Side-chain replacements in a minibinder against a TMCO4 family protein

The binder covers an exposed strand edge, a neighbouring helix and a nearby hydrophobic patch on a TMCO4 family protein from Aliarcobacter. All structures and effects on binding here are computed, with none measured in a laboratory.

Target: MINRDKKIYLYAHSLGTNLVKNSLLELANKNISVEKVHLFGGATSTAGTYEWKNASETVKYGIHNFYSQKDSVLKYLYKTFELGDTPIGLSPISSNCRNIKNYDVSSIVNGHFEYKENLSKILKII

Starting binder: EEEEEYVIEFSASVEIPVGSGGRRRRFRISFWVIAIVEDEDEEAVAALLRLLILFTSDDADKNVTYFKRRRR

Predicted structure:
């Protein structure tokens, strides 16, 4: 009955996805929910499937991850820093999380810094 | 309509090893977080924004820029 609050929508790009993931994990401990989360070109590891699952549990309508295989900045960053690790901006978050949806936007986004200018087009995919 | 939009834009210097000689190349990476809040729950928003800033890495914090946009 009561919906007095908590319509928070989050949109995070690049390293901002690390901040959002960690914040969601803390908000879950406080029983604070978020309405919907959108991740774009995230510079956060796809590893840690339990952490992604736990983060998603506080997001009412799910985490929506948009990635592009044309993101050359992420490719170089992760090739030199994280042996064998893949960022969520280049590939899907693990599919064992039902409250997480992944969208390949390679046809729209050709680079790491092209998400903000294409937000309207990208969000229509949902 | 009582929507509030919070835009937080960050800039960080990231050093990446290049070559085999221990050389490092510095790159500047911009990133952002946008929060849209449909209610007057300022306490929840303040807590979220504080957590977002708290989890910024020390090296990234040197170029962090934060601002709040007014509602439409």
């Amino acid at each position: 009955m009561i919906n007095r609050d908590k319509k928070i929508y989050l949109y995070a790009h690049s390293l901002g996805t690390n901040l959002v993931k960690n914040s969601l994990l803390e908000l879950a401990n406080k029983n604070i929910s978020v309405e919907k989360v959108h991740l774009f070109g995230g510079a956060t590891s796809t590893a840690g499937t339990y952490e992604w699952k736990n983060a998603s549990e506080t997001v009412k309508y799910g985490i929506h991850n948009f990635y592009s295989q044309k993101d050359s900045v992420l490719k170089y960053l992760y090739k030199t820093f994280e042996l064998g690790d893949t960022p969520i901006g280049l590939s899907p978050i693990s599919s064992n999380c039902r409250n997480i949806k992944n969208y390949d936007v390679s046809s729209i986004v050709n680079g790491h810094f092209e998400y903000k200018e294409n937000l309207s087009k990208i969000l229509k995919i949902i | 309509e009582e929507e509030e939009e919070y835009v937080i834009e960050f800039s960080a210097s990231v050093e990446i090893p290049v070559g085999s000689g221990g050389r490092r190349r510095r790159f500047r990476i911009s990133f952002w977080v946008i929060a849209i809040v449909e209610d007057e729950d300022e306490e929840a928003v303040a807590a979220l924004l504080r957590l977002l800033i708290l989890f910024t890495s020390d090296d990234a914090d040197k170029n962090v820029t934060y601002f709040k946009r007014r509602r439409r």

The 72-residue binder pairs its second strand with target K7 to H13 and lays its helix against target L19 to L27. Each mutant is built from the working design, the best so far, and replaces it only if predicted to bind better.

With D to N at position 39 and A to D at position 44, how would the binder fare? Likely on par with the start. Loop position 39 still only brushes the target, while helix position 44 gains a salt bridge to target K6. Lost contacts with target S14 and K7 may offset that gain.

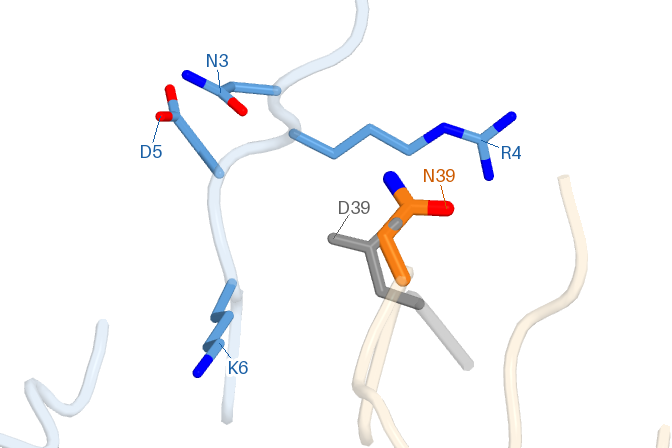
D to N at position 39 beside target N3 to K6, with the old side chain gray, the new one orange and target residues blue. These views use one predicted model apiece and draw its polar contacts as dashes; a bond that most other predictions lack is treated as absent in the text.

Which way do W to F at position 32, A to L at position 47 and D to E at position 61 shift affinity? Neither way, the prediction says. On the second strand, F32 keeps its backbone hydrogen bond to target H13 but gives up tryptophan's reach to target Y11, A12, F40 and L119. The binder's L47 meets target L27, perhaps compensating, and position 61 stays off the interface.

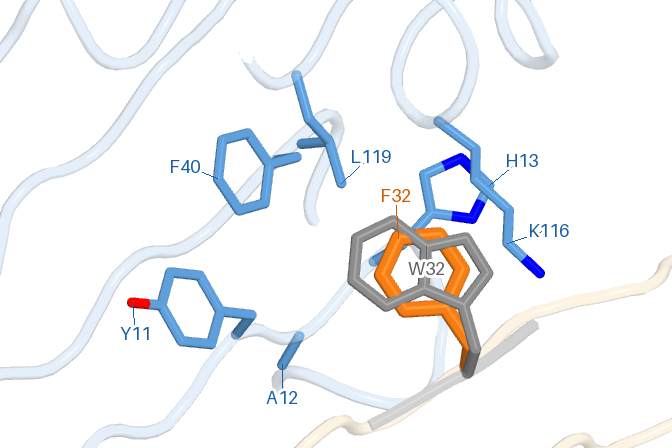
W to F at position 32, with target Y11, H13, F40 and K116.

What do E to R at position 3 and L to K at position 54 do for binding? They are predicted to improve it, giving a new working design. Neither site touches the target steadily, before or after. Elsewhere, binder P17, I29 and D41 gain contacts with target Y76, F113 and K6 while others fade, so any effect seems indirect.

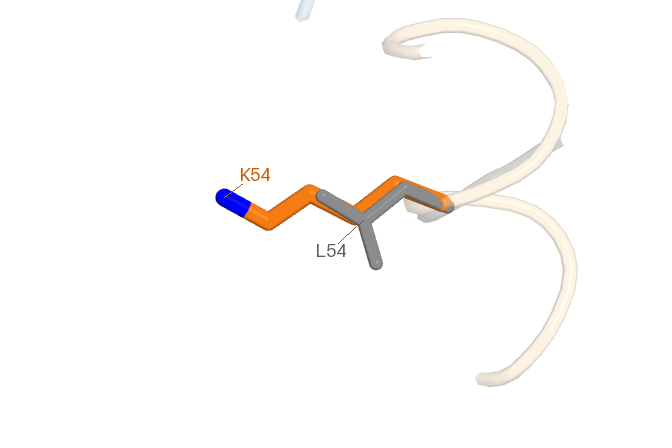
L to K at position 54, with no target residue close enough to draw.

Do S to P at position 30, W to F at position 32 and A to D at position 44 improve, impair or maintain binding? They likely improve it, and all are carried forward. Proline's nonpolar ring rests against target F113, which serine only grazed. F32 again covers less than tryptophan, and D44 bridges to target K6. Proline is the only newcomer, but it is never tested alone.

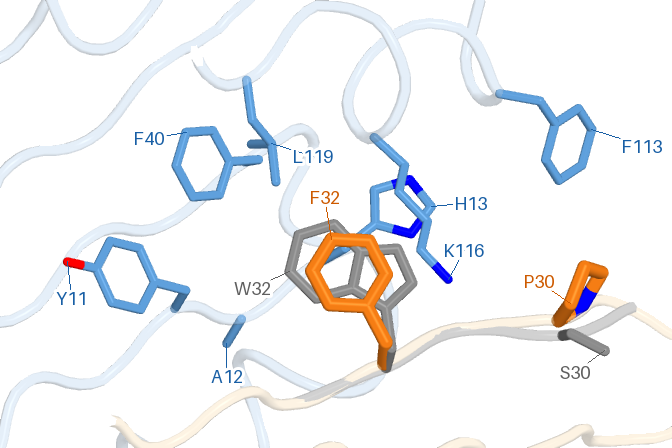
W to F at position 32 and S to P at position 30, with target H13, F113 and K116.

Is binding raised, lowered or preserved by I to M at position 36 and L to N at position 51? It is predicted to fall sharply, with no reliable placement of the binder. Its I36 lay against target Y9 and Y11, and its L51 against target S23, E26 and L27. Flexible methionine may suit the strand less well, and polar asparagine may cover the helix poorly.

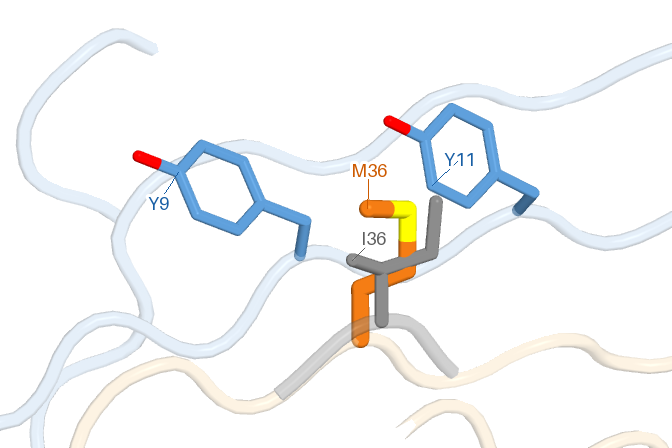
I to M at position 36, with target Y9 and Y11.

Do I to E at position 34, I to F at position 36 and L to N at position 51 make the binder stick better? No, predicted binding is far worse, and the pose is uncertain. Glutamate puts a charge where isoleucine covered target Y11, and phenylalanine adds bulk nearby. N51 is a recurring suspect, though the strand replacements could suffice.

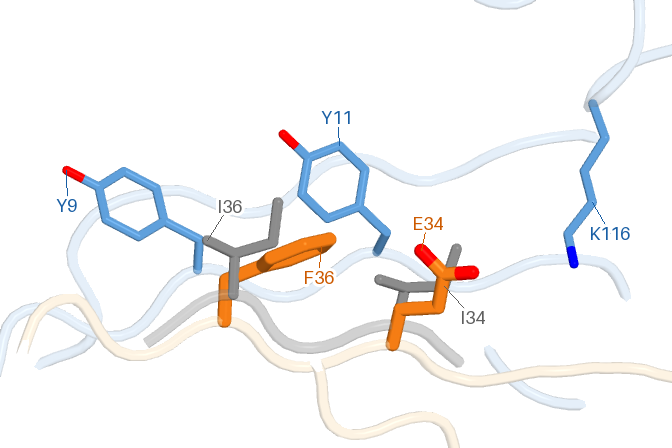
I to F at position 36 and I to E at position 34, with target Y9, Y11 and K116.

Were the binder to carry D to Y at position 44 and L to K at position 48, how would it compare? Likely far worse than the working design, with no dependable pose. Tyrosine cannot keep the salt bridge to target K6, and lysine brings charge where leucine touched target I8, plausibly a costly place to bury it.

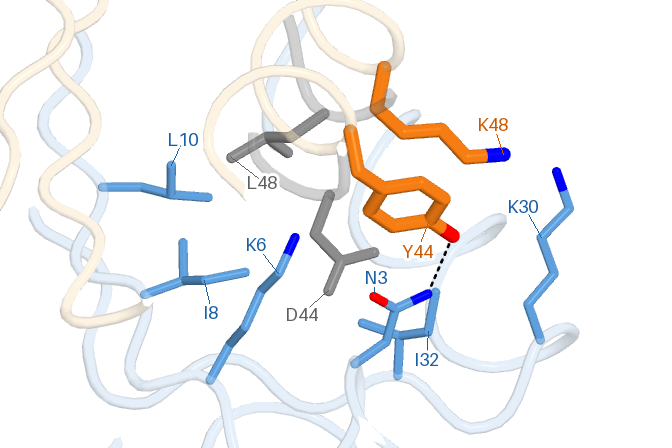
D to Y at position 44 and L to K at position 48, with target K6, I8 and L10.

Where do D to A at position 41 and T to A at position 56 send affinity? Steeply upward in the prediction, and this mutant becomes the working design. Loop residue A41 now touches target K6, and A56 keeps threonine's contact with target L19. Binder V45 and L48 gain contacts with target I8 and L10, suggesting that smaller side chains let the helix settle in.

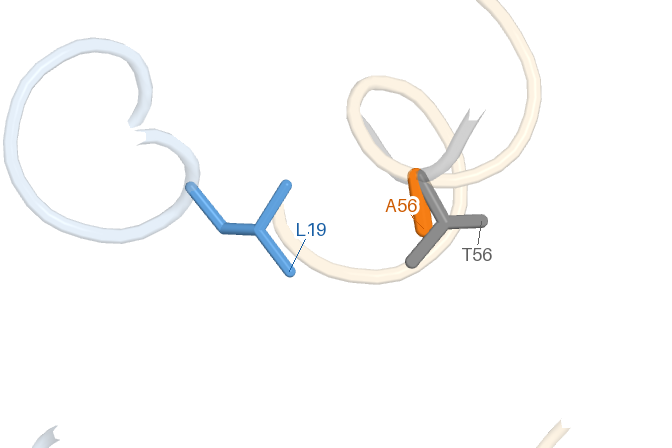
T to A at position 56, with target L19.

What about F to Y at position 10, D to N at position 39 and L to V at position 49? They impair predicted binding severely. The binder's Y10 still meets target L19, but brings a hydroxyl to a greasy spot. Its N39 gains a hydrogen bond to the backbone of target D5, and position 49 stays out of contact. Contacts with target I8, L77 and F113 are lost.

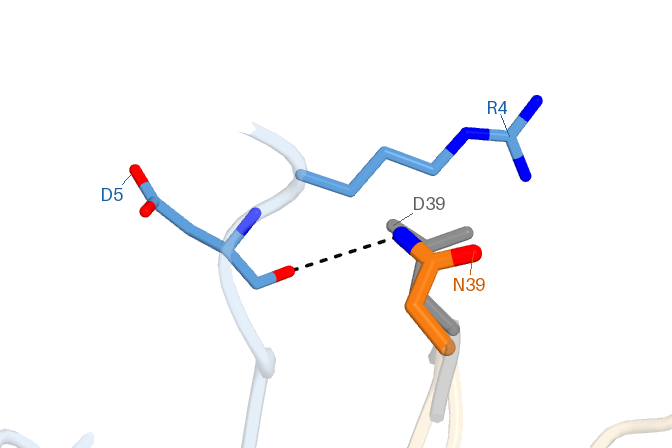
D to N at position 39, with target R4 and D5.

Would D to N at position 39 and A to L at position 47 improve, impair or maintain binding? They likely impair it. Asparagine again bonds to the backbone of target D5, and leucine reaches target L27 and K30, where alanine only brushed target I32. These added contacts leave the decline unexplained.

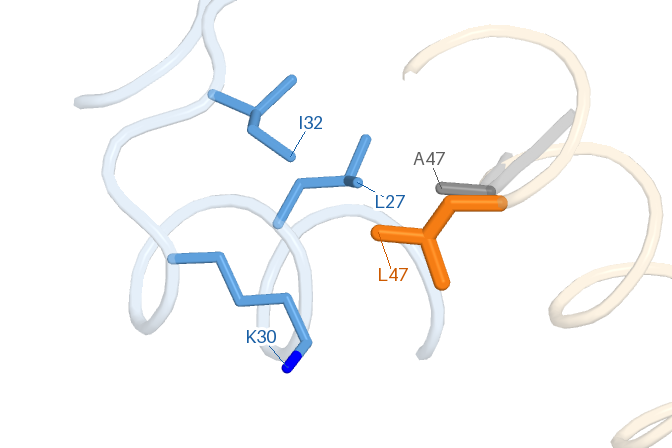
A to L at position 47, with target L27, K30 and I32.

Do E to Y at position 4 and I to L at position 53 raise, lower or preserve binding? They lower it greatly in the model. Neither the strand site nor the helix site holds a steady target contact in either form. The interface offers no explanation, though the binder's own fold might suffer.

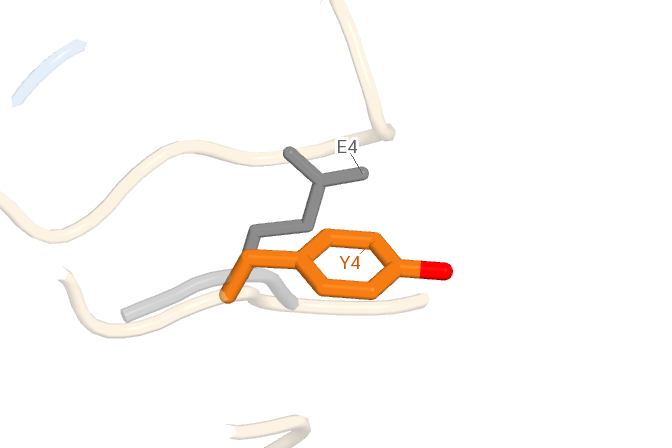
E to Y at position 4, with no target residue close enough to draw.

Does the binder hold on better with E to R at position 9, F to W at position 32 and F to W at position 55? No, it is expected to bind far worse. Arginine turns a salt bridge with target K116 into a like-charge encounter, a plausible cause. The binder's W32 regains its broad contacts and W55 hydrogen-bonds to target E26, but contacts with target I8, L77 and F113 slip.

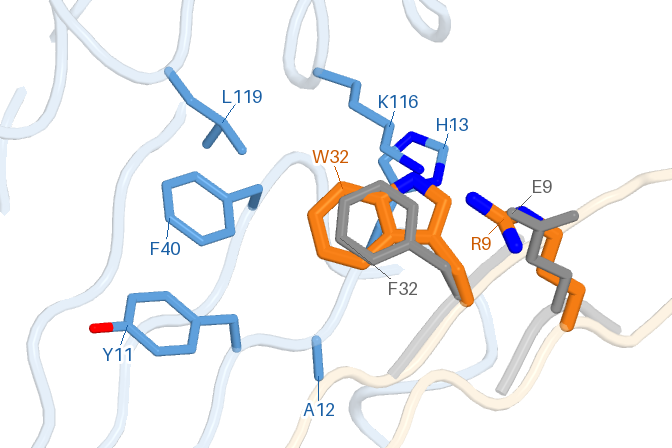
F to W at position 32 and E to R at position 9, with target Y11, H13, F40 and K116.

How would a mutant with F to Y at position 10 and E to D at position 15 fare? Likely far worse than the working design. Position 15 remains off the interface, and tyrosine still touches target L19. Both Y10 mutants drop steeply, which suggests, without isolating it, that the hydroxyl is unwelcome.

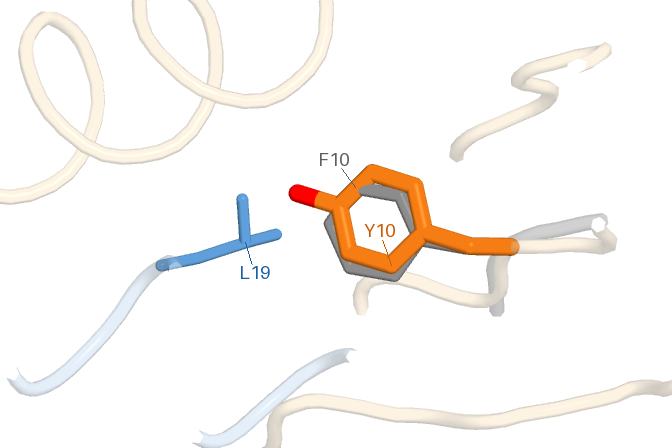
F to Y at position 10, with target L19.

In which direction do I to V at position 16 and E to G at position 40 move affinity? Likely downward. Valine still reaches target Y76 with less nonpolar surface, while glycine loses a faint contact with target K6 and may loosen the loop. Binder V45 also leaves target I8.

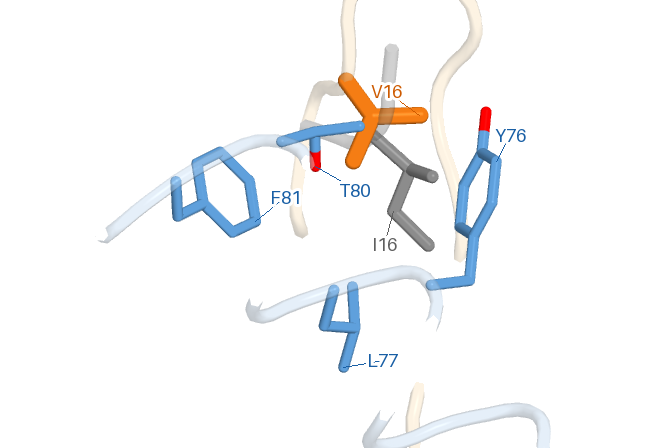
I to V at position 16, with target Y76, L77, T80 and F81.

And D to F at position 39 with L to A at position 52? Predicted binding is badly impaired, and no trustworthy pose emerges. Aspartate only grazed target D5, whereas leucine covered target L19 and V20, so a hollow left by alanine seems the likelier cause.

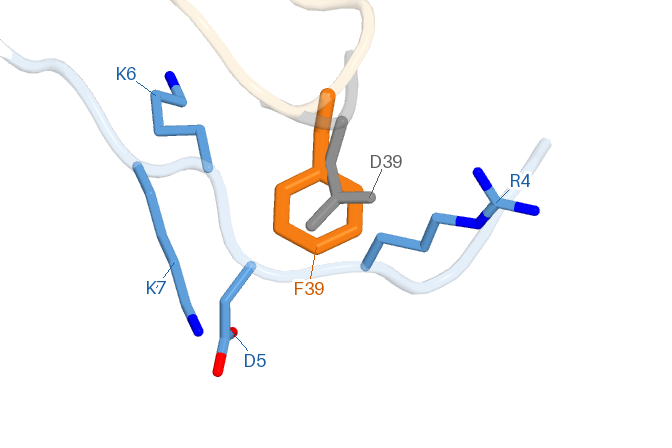
D to F at position 39, with target R4 to K7.

Should E to Y at position 15, F to S at position 31 and F to D at position 32 help, hurt or maintain binding? They likely hurt it greatly. Tyrosine only skims target F81. Serine trades a ring lying over target L15 and G16 for hydrogen bonds to target S14 and L15. Aspartate keeps the backbone pairing but loses packing against target H13 and K116, and the binder's E9 salt bridge breaks. Polar bonds apparently cannot replace the aromatic cover.

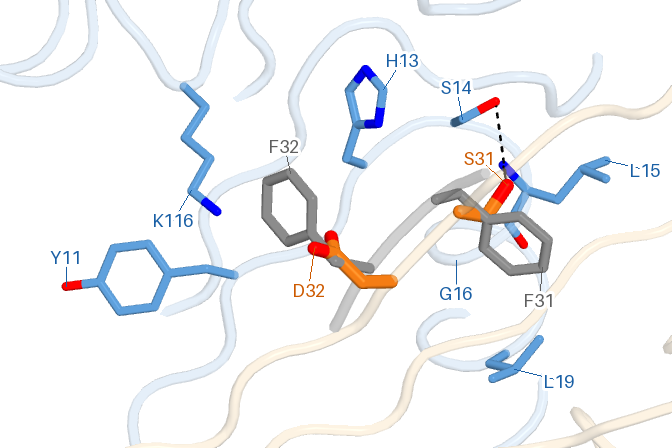
F to S at position 31 and F to D at position 32, with target H13 to G16 and K116.

Is binding raised, lowered or preserved by F to L at position 10, V to A at position 33 and F to V at position 55? The model lowers it drastically and cannot place the binder with confidence. All three shrink side chains facing the target helix, at L19, at G16 and V20, and at N22, S23 and E26 respectively, probably leaving gaps.

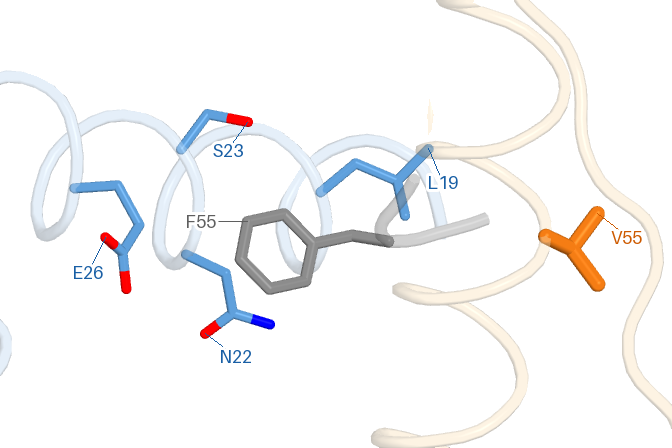
F to V at position 55, laid onto the working design's pose, with target L19, N22, S23 and E26.

The best design carries R3, P30, F32, A41, D44, K54 and A56. It has a confidently modelled interface and is predicted to bind far better than the start.

Final binder: EEREEYVIEFSASVEIPVGSGGRRRRFRIPFFVIAIVEDEAEEDVAALLRLLIKFASDDADKNVTYFKRRRR

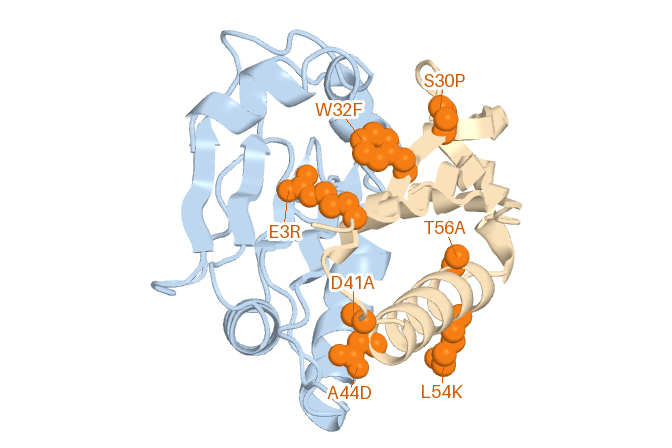
The final complex, with the target pale blue, the binder pale orange and side chains that differ from the start as orange spheres.

The predictions favor a binder strand that pairs with target K7 to H13 through positions 32, 34, 36 and 38, with an aromatic ring at 32 and isoleucines over target Y11. The target helix wants nonpolar cover from binder F10, F31, V33, L51, L52 and F55, with small A56 alongside. Binder V45 and L48 cover target I8 and L10, while V14, I16, I29 and P30 serve the patch of target Y76, L77 and F113. Acids at binder positions 9 and 44 suit target K116 and K6.

Since replacements always come in groups, the role of any one remains an inference. The predictions argue against shrinking the nonpolar side chains or making them polar, adding a hydroxyl at position 10, facing target K116 with a positive charge, and assuming that more contacts mean tighter binding.